Q: The target is a cyanovirin-N domain-containing protein from Nectriaceae. How does the starting antibody Fv sit on it?

Target: MAFSQSSRNVRLENHTLYADCLEEDNKTWHPTQMDLDRVLGNIDGSFQWGKKAFSKSARNIALEGDSVLKASLENEVGTYGPNQQVNLDEHIANINGELKPYKIN

Starting design: VH: EVQLVQSGAEVKKPGASVKVSCKASGYTFTRFYIHWVRQAPGQGLEWIGYIRLDNLQATYARKFQGRVTMTADTSTSTVYMELSSLRSEDTAVYYCARDRPRSLDALAYWGQGTLVTVSS VL: DVQVTQSPSSLSASVGDRVTITCRSSQSDPYIEDFYHVSWYLHKPGKAPQLLIYENDGRASGVPDRFSGSGSGTDFTLTISSLQPEDFATYYCQQDYYEPPTFGQGTKVEIK

A model of the two together, with the target as the first chain:
Amino acid sequence: MAFSQSSRNVRLENHTLYADCLEEDNKTWHPTQMDLDRVLGNIDGSFQWGKKAFSKSARNIALEGDSVLKASLENEVGTYGPNQQVNLDEHIANINGELKPYKIN
Amino acid sequence: EVQLVQSGAEVKKPGASVKVSCKASGYTFTRFYIHWVRQAPGQGLEWIGYIRLDNLQATYARKFQGRVTMTADTSTSTVYMELSSLRSEDTAVYYCARDRPRSLDALAYWGQGTLVTVSS
Amino acid sequence: DVQVTQSPSSLSASVGDRVTITCRSSQSDPYIEDFYHVSWYLHKPGKAPQLLIYENDGRASGVPDRFSGSGSGTDFTLTISSLQPEDFATYYCQQDYYEPPTFGQGTKVEIK
Repeated sequence: MAFSQSSRNVRLENHTLYADCLEEDNKTWHPTQMDLDRVLGNIDGSFQWGKKAFSKSARNIALEGDSVLKASLENEVGTYGPNQQVNLDEHIANINGELKPYKIN
Repeated sequence: EVQLVQSGAEVKKPGASVKVSCKASGYTFTRFYIHWVRQAPGQGLEWIGYIRLDNLQATYARKFQGRVTMTADTSTSTVYMELSSLRSEDTAVYYCARDRPRSLDALAYWGQGTLVTVSS
Repeated sequence: DVQVTQSPSSLSASVGDRVTITCRSSQSDPYIEDFYHVSWYLHKPGKAPQLLIYENDGRASGVPDRFSGSGSGTDFTLTISSLQPEDFATYYCQQDYYEPPTFGQGTKVEIK
């Protein structure tokens, strides 16, 4: 379920997550990527799964460890508050060597 | 004010290429995608692809793979779409479009369109 | 690719009529259940398309409140509560939850 437990070389470039994900054969590490803007948005200064384009209203976007996305997000009055965070393991999985969204509801 | 201004109409022969430009203004160019959409006479809207302007990566519809190239010049805030090996069915109005601030594919801003006519 | 089919392909209506256009996608969003990434556009000959509805039911900036969107799963509806003279146009739905985004074939709304 949690992608980070079966992935290595996890990194973030802008809003694209990269990793080498272990395939179901437990031997092959498949290089893969996922654009986080397709699954994360910004609702009034907070991350929201299932919305899009968080990076367009974000500053200081960074990945902490293998799974914690951090950024300062613009709120509805146009100001940037303290850093917010979201654990990408909540809704990103390794499906046979590929990063995929998982059970966003 | 967000504006997308496209290059003028083109007449091409079959087998040629066309390069349409789209100059953006009124926003931070690199924060948004630019999409290209066309409409042939009597047809609906057809998505061609988009380019991410933060990394200059393009994604194309399968139908256009191998014939279309999207590029950008960030110093002039201009996107280009080049379509090669033109056929008569490529006669269409070509639009560039930009997404909403909080979307990727909901196209809120459109260029005026560029008519490309492919005829012998 | 996700196929998107609109119904009807055309319709005739009078000013003041309630108009309903449907959009059916070949599959729903496999990963996101709480949000529907479907957009609606208006297009007139000689003009660029205009975004009307984003995310199924969000009205784009400057769009009159007579336009509304609804639906879930694979079935979505654009409603014009009281058709105005400027609303005679072709309408397109677009799914944008599955890459590549795809448009429906269009619905032409003509004056009766």

A: Heavy-chain Asp99 and Asp105 pair with target Lys56, Arg38 and Lys52, while heavy-chain Leu104 packs nearby. The light chain's CDR-L1 loop lies against target Gly50 and Pro101. Numbering is sequential along each chain. All structures and outcomes here are computed predictions, not measurements.

Q: What happens with serine in place of heavy-chain Asp54 and glutamine in place of light-chain Asp96?

A: The modelled interface deteriorates sharply. In the parent, heavy-chain Asp54 hydrogen-bonds to target His15, and light-chain Asp96 forms a salt bridge with target Lys52. Removing these charges may be costly, but the design cannot be placed reliably.

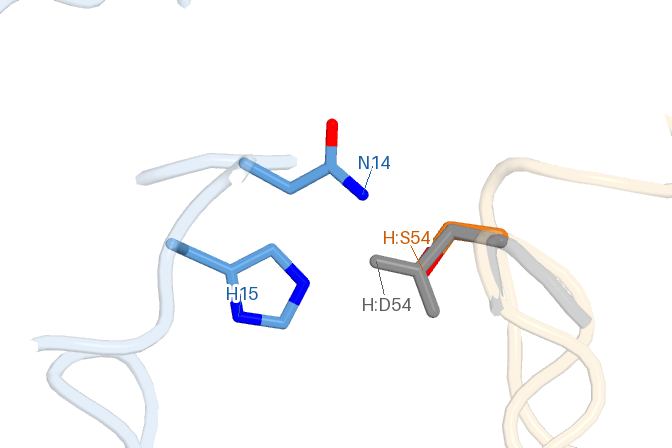
Serine (orange) in place of heavy-chain Asp54 (gray), overlaid on the parent's pose, with target Asn14 and His15 (blue). Each close-up shows one of several predicted models, with close polar atoms joined by dashes; the text counts only contacts that most of the models share.

Q: And tyrosine in place of heavy-chain Arg52, glutamine in place of heavy-chain Pro101 and glutamate in place of light-chain His37?

A: Again the modelled interface deteriorates greatly, and the pose is uncertain. Tyrosine cannot keep arginine's salt bridge to target Asp35, and glutamate may not reproduce histidine's contacts with target Gly50 and Lys52.

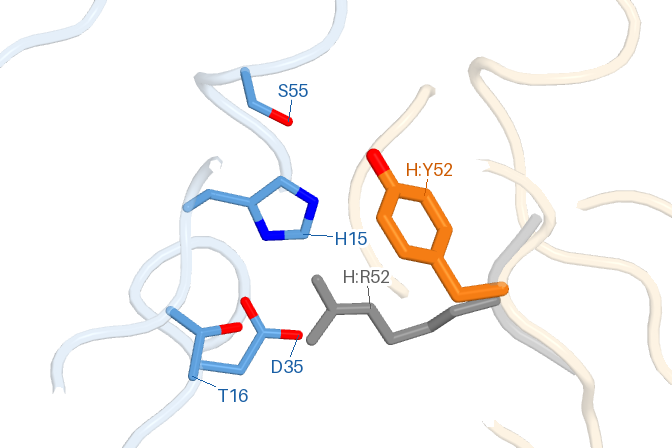
Tyrosine in place of heavy-chain Arg52, on the parent's pose, with target His15, Thr16, Asp35 and Ser55.

Q: What about tyrosine in place of heavy-chain Arg52 alone?

A: The modelled interface is essentially unchanged, so the parent stays. Tyrosine gives up the bonds to target Thr16 and Asp35 and merely grazes the surface. Those bonds seem dispensable, which points to the other mutations, or the combination, in the previous design.

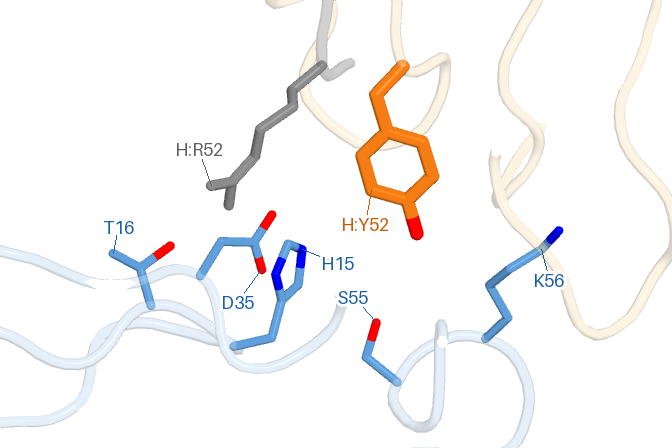
Tyrosine in place of heavy-chain Arg52, with target His15, Thr16, Asp35, Ser55 and Lys56.

Q: How about glutamate in place of heavy-chain Asp99, aspartate in place of heavy-chain Pro101 and valine in place of light-chain Glu33?

A: The modelled interface deteriorates, with no dependable pose. Of the original residues, only heavy-chain Asp99 makes a firm contact, a salt bridge to target Lys56. Lengthening it or losing proline's rigidity might disturb CDR-H3.

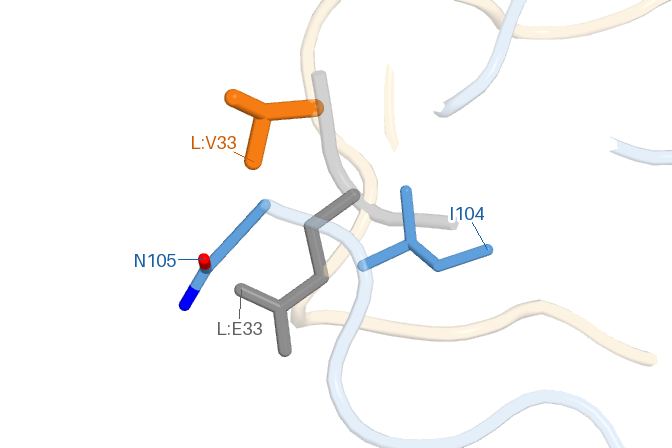
Valine in place of light-chain Glu33, on the parent's pose, with target Ile104 and Asn105.

Q: What follows from phenylalanine in place of light-chain Asp34 and tyrosine in place of light-chain Phe35?

A: The modelled interface improves, and this becomes the parent. The pose shifts. Where aspartate hardly reached the target, phenylalanine rests on target Gly50. The tyrosine nestles among target Val39, Trp49, Gly50, Pro101 and Tyr102, hydrogen-bonding to the last one's backbone. Salt bridges also appear from heavy-chain Arg31 to target Glu74 and from light-chain Asp29 to target Lys100. Covering a largely nonpolar patch probably helps, though neither mutation is isolated.

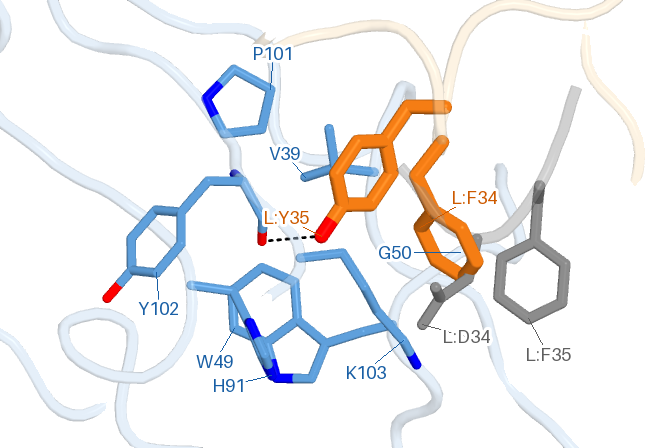
Phenylalanine and tyrosine in place of light-chain Asp34 and Phe35, on the new pose, with target Val39, Trp49, Gly50 and Pro101.

Q: In the light chain, what about glutamine in place of Asp29, valine in place of Ile32 and tyrosine in place of Glu99?

A: Together they make the modelled interface deteriorate. Salt bridges to target Lys100 and Arg38 disappear, although tyrosine still leans on that arginine. The pose moves, and the shorter valine loses target Pro101. Both charge pairing and packing may contribute.

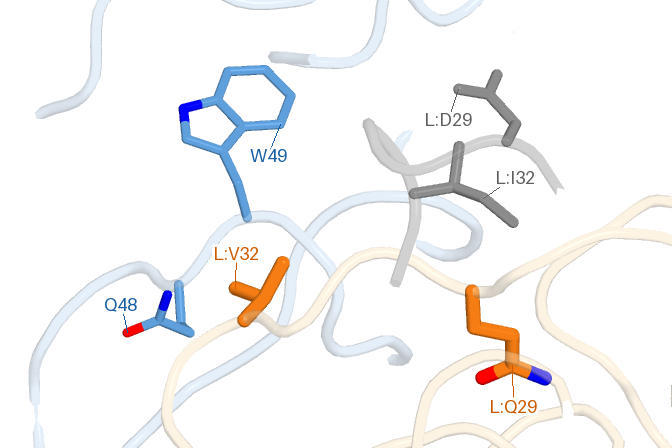
Glutamine and valine in place of light-chain Asp29 and Ile32, on the new pose, with target Gln48 and Trp49.

Q: And histidine in place of heavy-chain Leu104, with serine in place of light-chain Glu55?

A: The modelled interface deteriorates severely, leaving no trustworthy pose. The parent's leucine, in CDR-H3, lies against target Asp37 and Arg38, whereas its glutamate only brushes target Lys51. A polar ring may fit the leucine's site poorly.

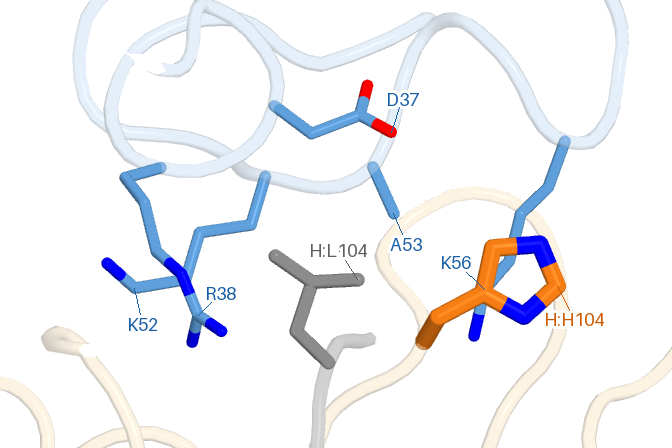
Histidine in place of heavy-chain Leu104, on the parent's pose, with target Asp37, Arg38, Lys52 and Ala53.

Q: What does phenylalanine in place of light-chain Tyr98 do?

A: It makes the modelled interface deteriorate sharply. Neither ring at this CDR-L3 position consistently touches the target, so direct contacts do not explain the result. Elsewhere, heavy-chain Arg31 loses target Glu74 and light-chain Phe34 loses target Gly50, suggesting an indirect role for the hydroxyl.

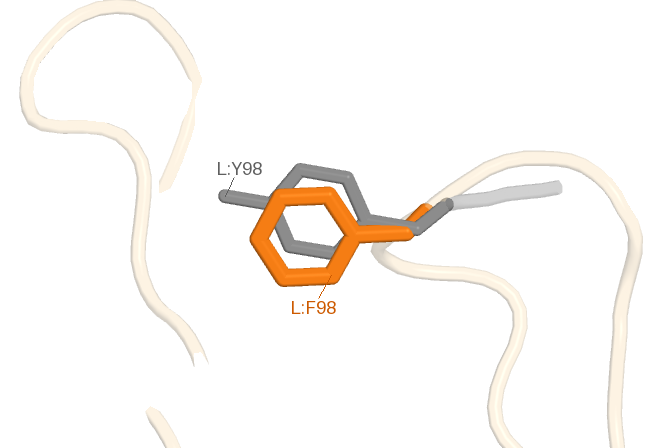
Phenylalanine in place of light-chain Tyr98, with the parent overlaid on the new pose.

Q: In the light chain, how about leucine in place of Ile32, tryptophan in place of Tyr35 and aspartate in place of Tyr97?

A: The modelled interface deteriorates greatly, and its geometry is unclear. Tryptophan may be too bulky for the patch around target Pro101, which the isoleucine also touches. Aspartate, meanwhile, removes a ring that lies against target Arg38.

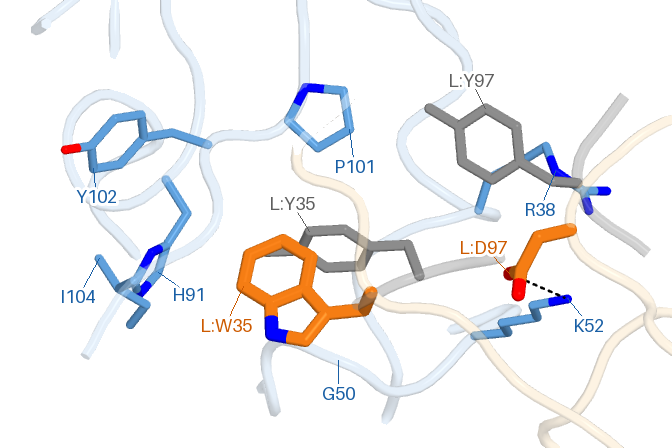
Tryptophan and aspartate in place of light-chain Tyr35 and Tyr97, with target Arg38, Gly50, Lys52 and Pro101.

Q: What about aspartate in place of heavy-chain Gln57 and valine in place of light-chain Tyr31?

A: Here the modelled interface deteriorates. Aspartate adds only a glancing contact with target Gln33. Valine meets target Lys103, whereas tyrosine reached target Ile95 and Lys100, and neighbouring CDR-L1 contacts vanish too. The larger ring may help seat that loop.

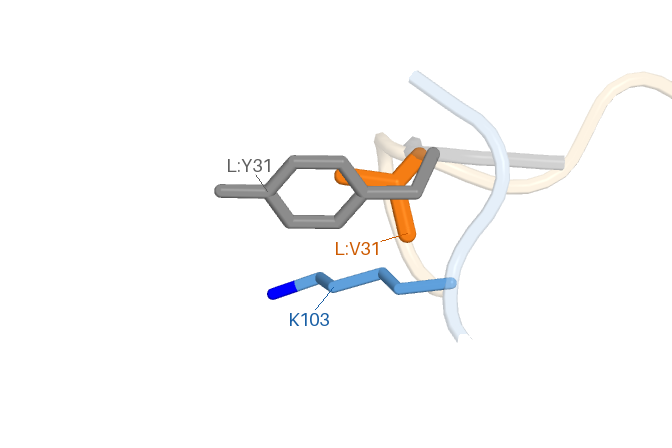
Valine in place of light-chain Tyr31, on the new pose, with target Lys103.

Q: And glutamate in place of heavy-chain Asp99, with leucine in place of light-chain Tyr35?

A: The modelled interface deteriorates with this pair too. Glutamate keeps the salt bridge to target Lys56, but leucine loses tyrosine's contacts with target Trp49 and Tyr102. That suggests an aromatic ring fills the patch better, although glutamate may share the blame.

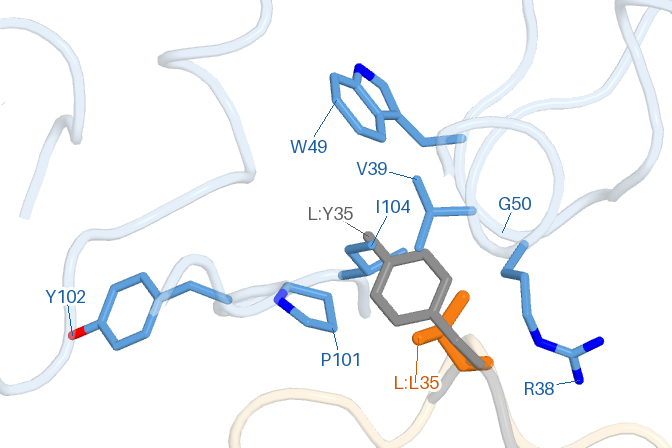
Leucine in place of light-chain Tyr35, with target Val39, Trp49, Gly50, Pro101 and Tyr102.

Q: What comes of asparagine in place of heavy-chain Tyr33?

A: The modelled interface improves, and the mutation is carried forward. In CDR-H1, packing against target Lys56 gives way to a hydrogen bond. Heavy-chain Arg52 gains a salt bridge to target Asp37 and contacts with target Ser55 and Lys56, perhaps because the smaller side chain makes room. Some light-chain contacts with target Lys52 and Arg38 are lost.

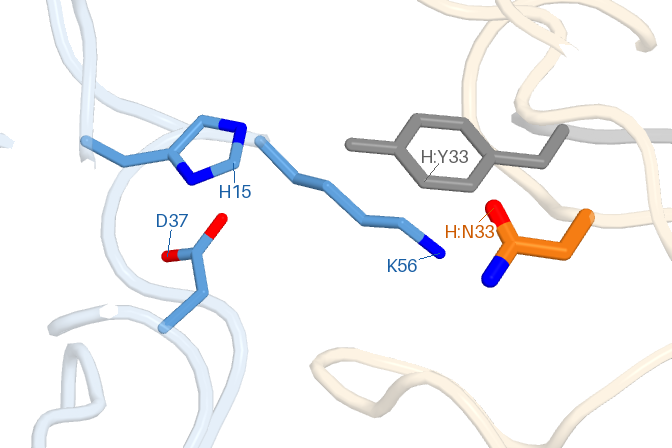
Asparagine in place of heavy-chain Tyr33, with target His15, Asp37 and Lys56.

Q: How about tyrosine in place of heavy-chain Phe32, glutamate in place of heavy-chain Asn55 and phenylalanine in place of light-chain Tyr35?

A: The modelled interface improves, making this the new parent. In CDR-H2, glutamate hydrogen-bonds to target Asn14 and His15, where the shorter asparagine had no lasting contact. Phenylalanine gives up the hydrogen bond to target Tyr102 but keeps the nonpolar patch and adds target Lys103. The new tyrosine, like its predecessor, only skims target Lys56. Glutamate's reach is a plausible contributor, but the mutations cannot be separated.

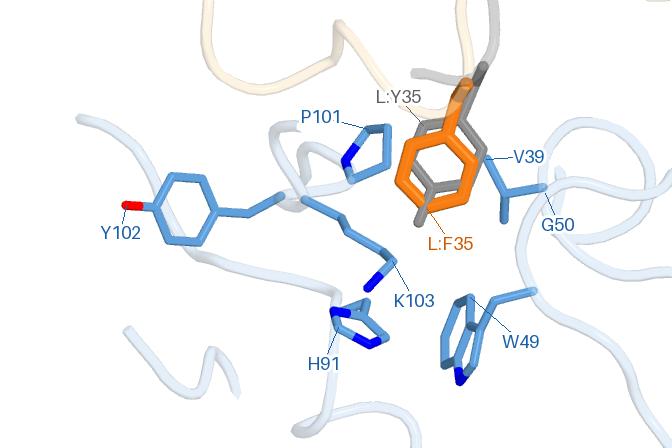
Phenylalanine in place of light-chain Tyr35, with target Val39, Trp49, Pro101, Tyr102 and Lys103.

Q: What about lysine in place of heavy-chain Leu104 and leucine in place of light-chain Tyr31?

A: The modelled interface deteriorates steeply, and no reliable pose emerges. Lysine would bring positive charge beside target Arg38 and Lys52, probably causing repulsion. The other mutation removes a ring resting on target Ile95 and Tyr102.

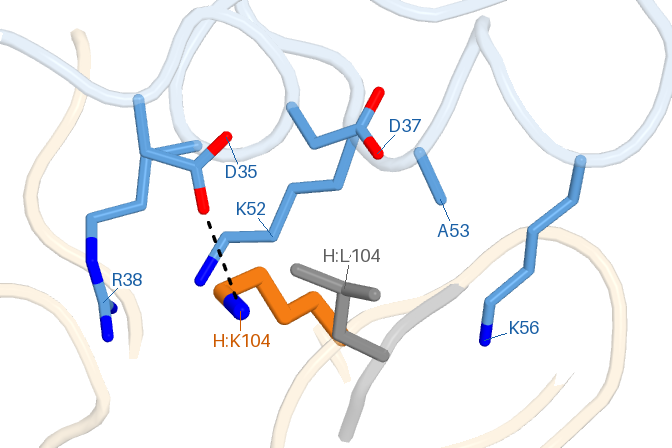
Lysine in place of heavy-chain Leu104, with target Asp37, Arg38, Lys52 and Ala53.

Q: And proline in place of heavy-chain Arg52, with tyrosine in place of light-chain Phe35?

A: The modelled interface deteriorates greatly. Proline loses arginine's contacts with target His15, Asp37, Ser55 and Lys56, and heavy-chain Asp99 loses its salt bridge. Tyrosine regains its bond to target Tyr102 and served in earlier parents, so proline is the likelier cause. Since arginine was replaceable in the starting design, either its newer contacts matter more or proline distorts the loop.

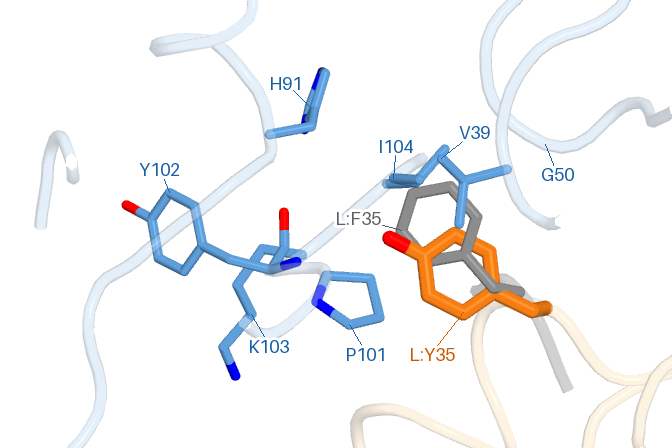
Tyrosine in place of light-chain Phe35, with target Val39, Gly50, Pro101 and Tyr102.

Q: Which design is best overall?

A: The one carrying heavy-chain Tyr32, Asn33 and Glu55 with light-chain Phe34, and with light-chain Phe35 restored. Its modelled interface improves greatly on the start.

Its sequence: VH: EVQLVQSGAEVKKPGASVKVSCKASGYTFTRYNIHWVRQAPGQGLEWIGYIRLDELQATYARKFQGRVTMTADTSTSTVYMELSSLRSEDTAVYYCARDRPRSLDALAYWGQGTLVTVSS VL: DVQVTQSPSSLSASVGDRVTITCRSSQSDPYIEFFYHVSWYLHKPGKAPQLLIYENDGRASGVPDRFSGSGSGTDFTLTISSLQPEDFATYYCQQDYYEPPTFGQGTKVEIK

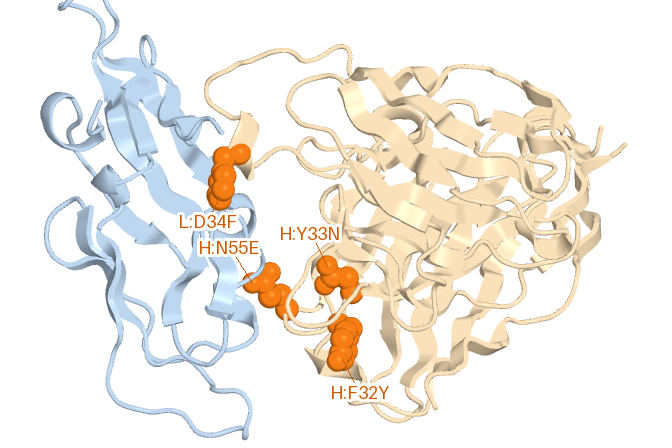
The final complex, with the target pale blue, the binder pale orange and side chains differing from the start as orange spheres.

Q: What does this target want from a binder?

A: The predictions favor acidic side chains facing its basic ones: heavy-chain Asp99 at target Lys56, heavy-chain Asp105 at target Arg38 and Lys52, and light-chain Asp96 and Asp29 at target Lys52 and Lys100. They also favor aromatic rings at light-chain positions 31, 34 and 35, covering the surface around target Trp49, Gly50, Pro101 and Tyr102.

In the heavy chain, they favor nonpolar Leu104, small polar Asn33, a long hydrogen-bonding Glu55, and arginines at 31, 52 and 102 to meet target Glu74 and Asp37.

They argue against histidine or lysine at heavy-chain 104, proline at heavy-chain 52 and trading the CDR-L1 rings for aliphatic side chains, though these cautions rest on combined mutations. Light-chain Tyr98 is predicted to need its hydroxyl, even without a steady contact of its own.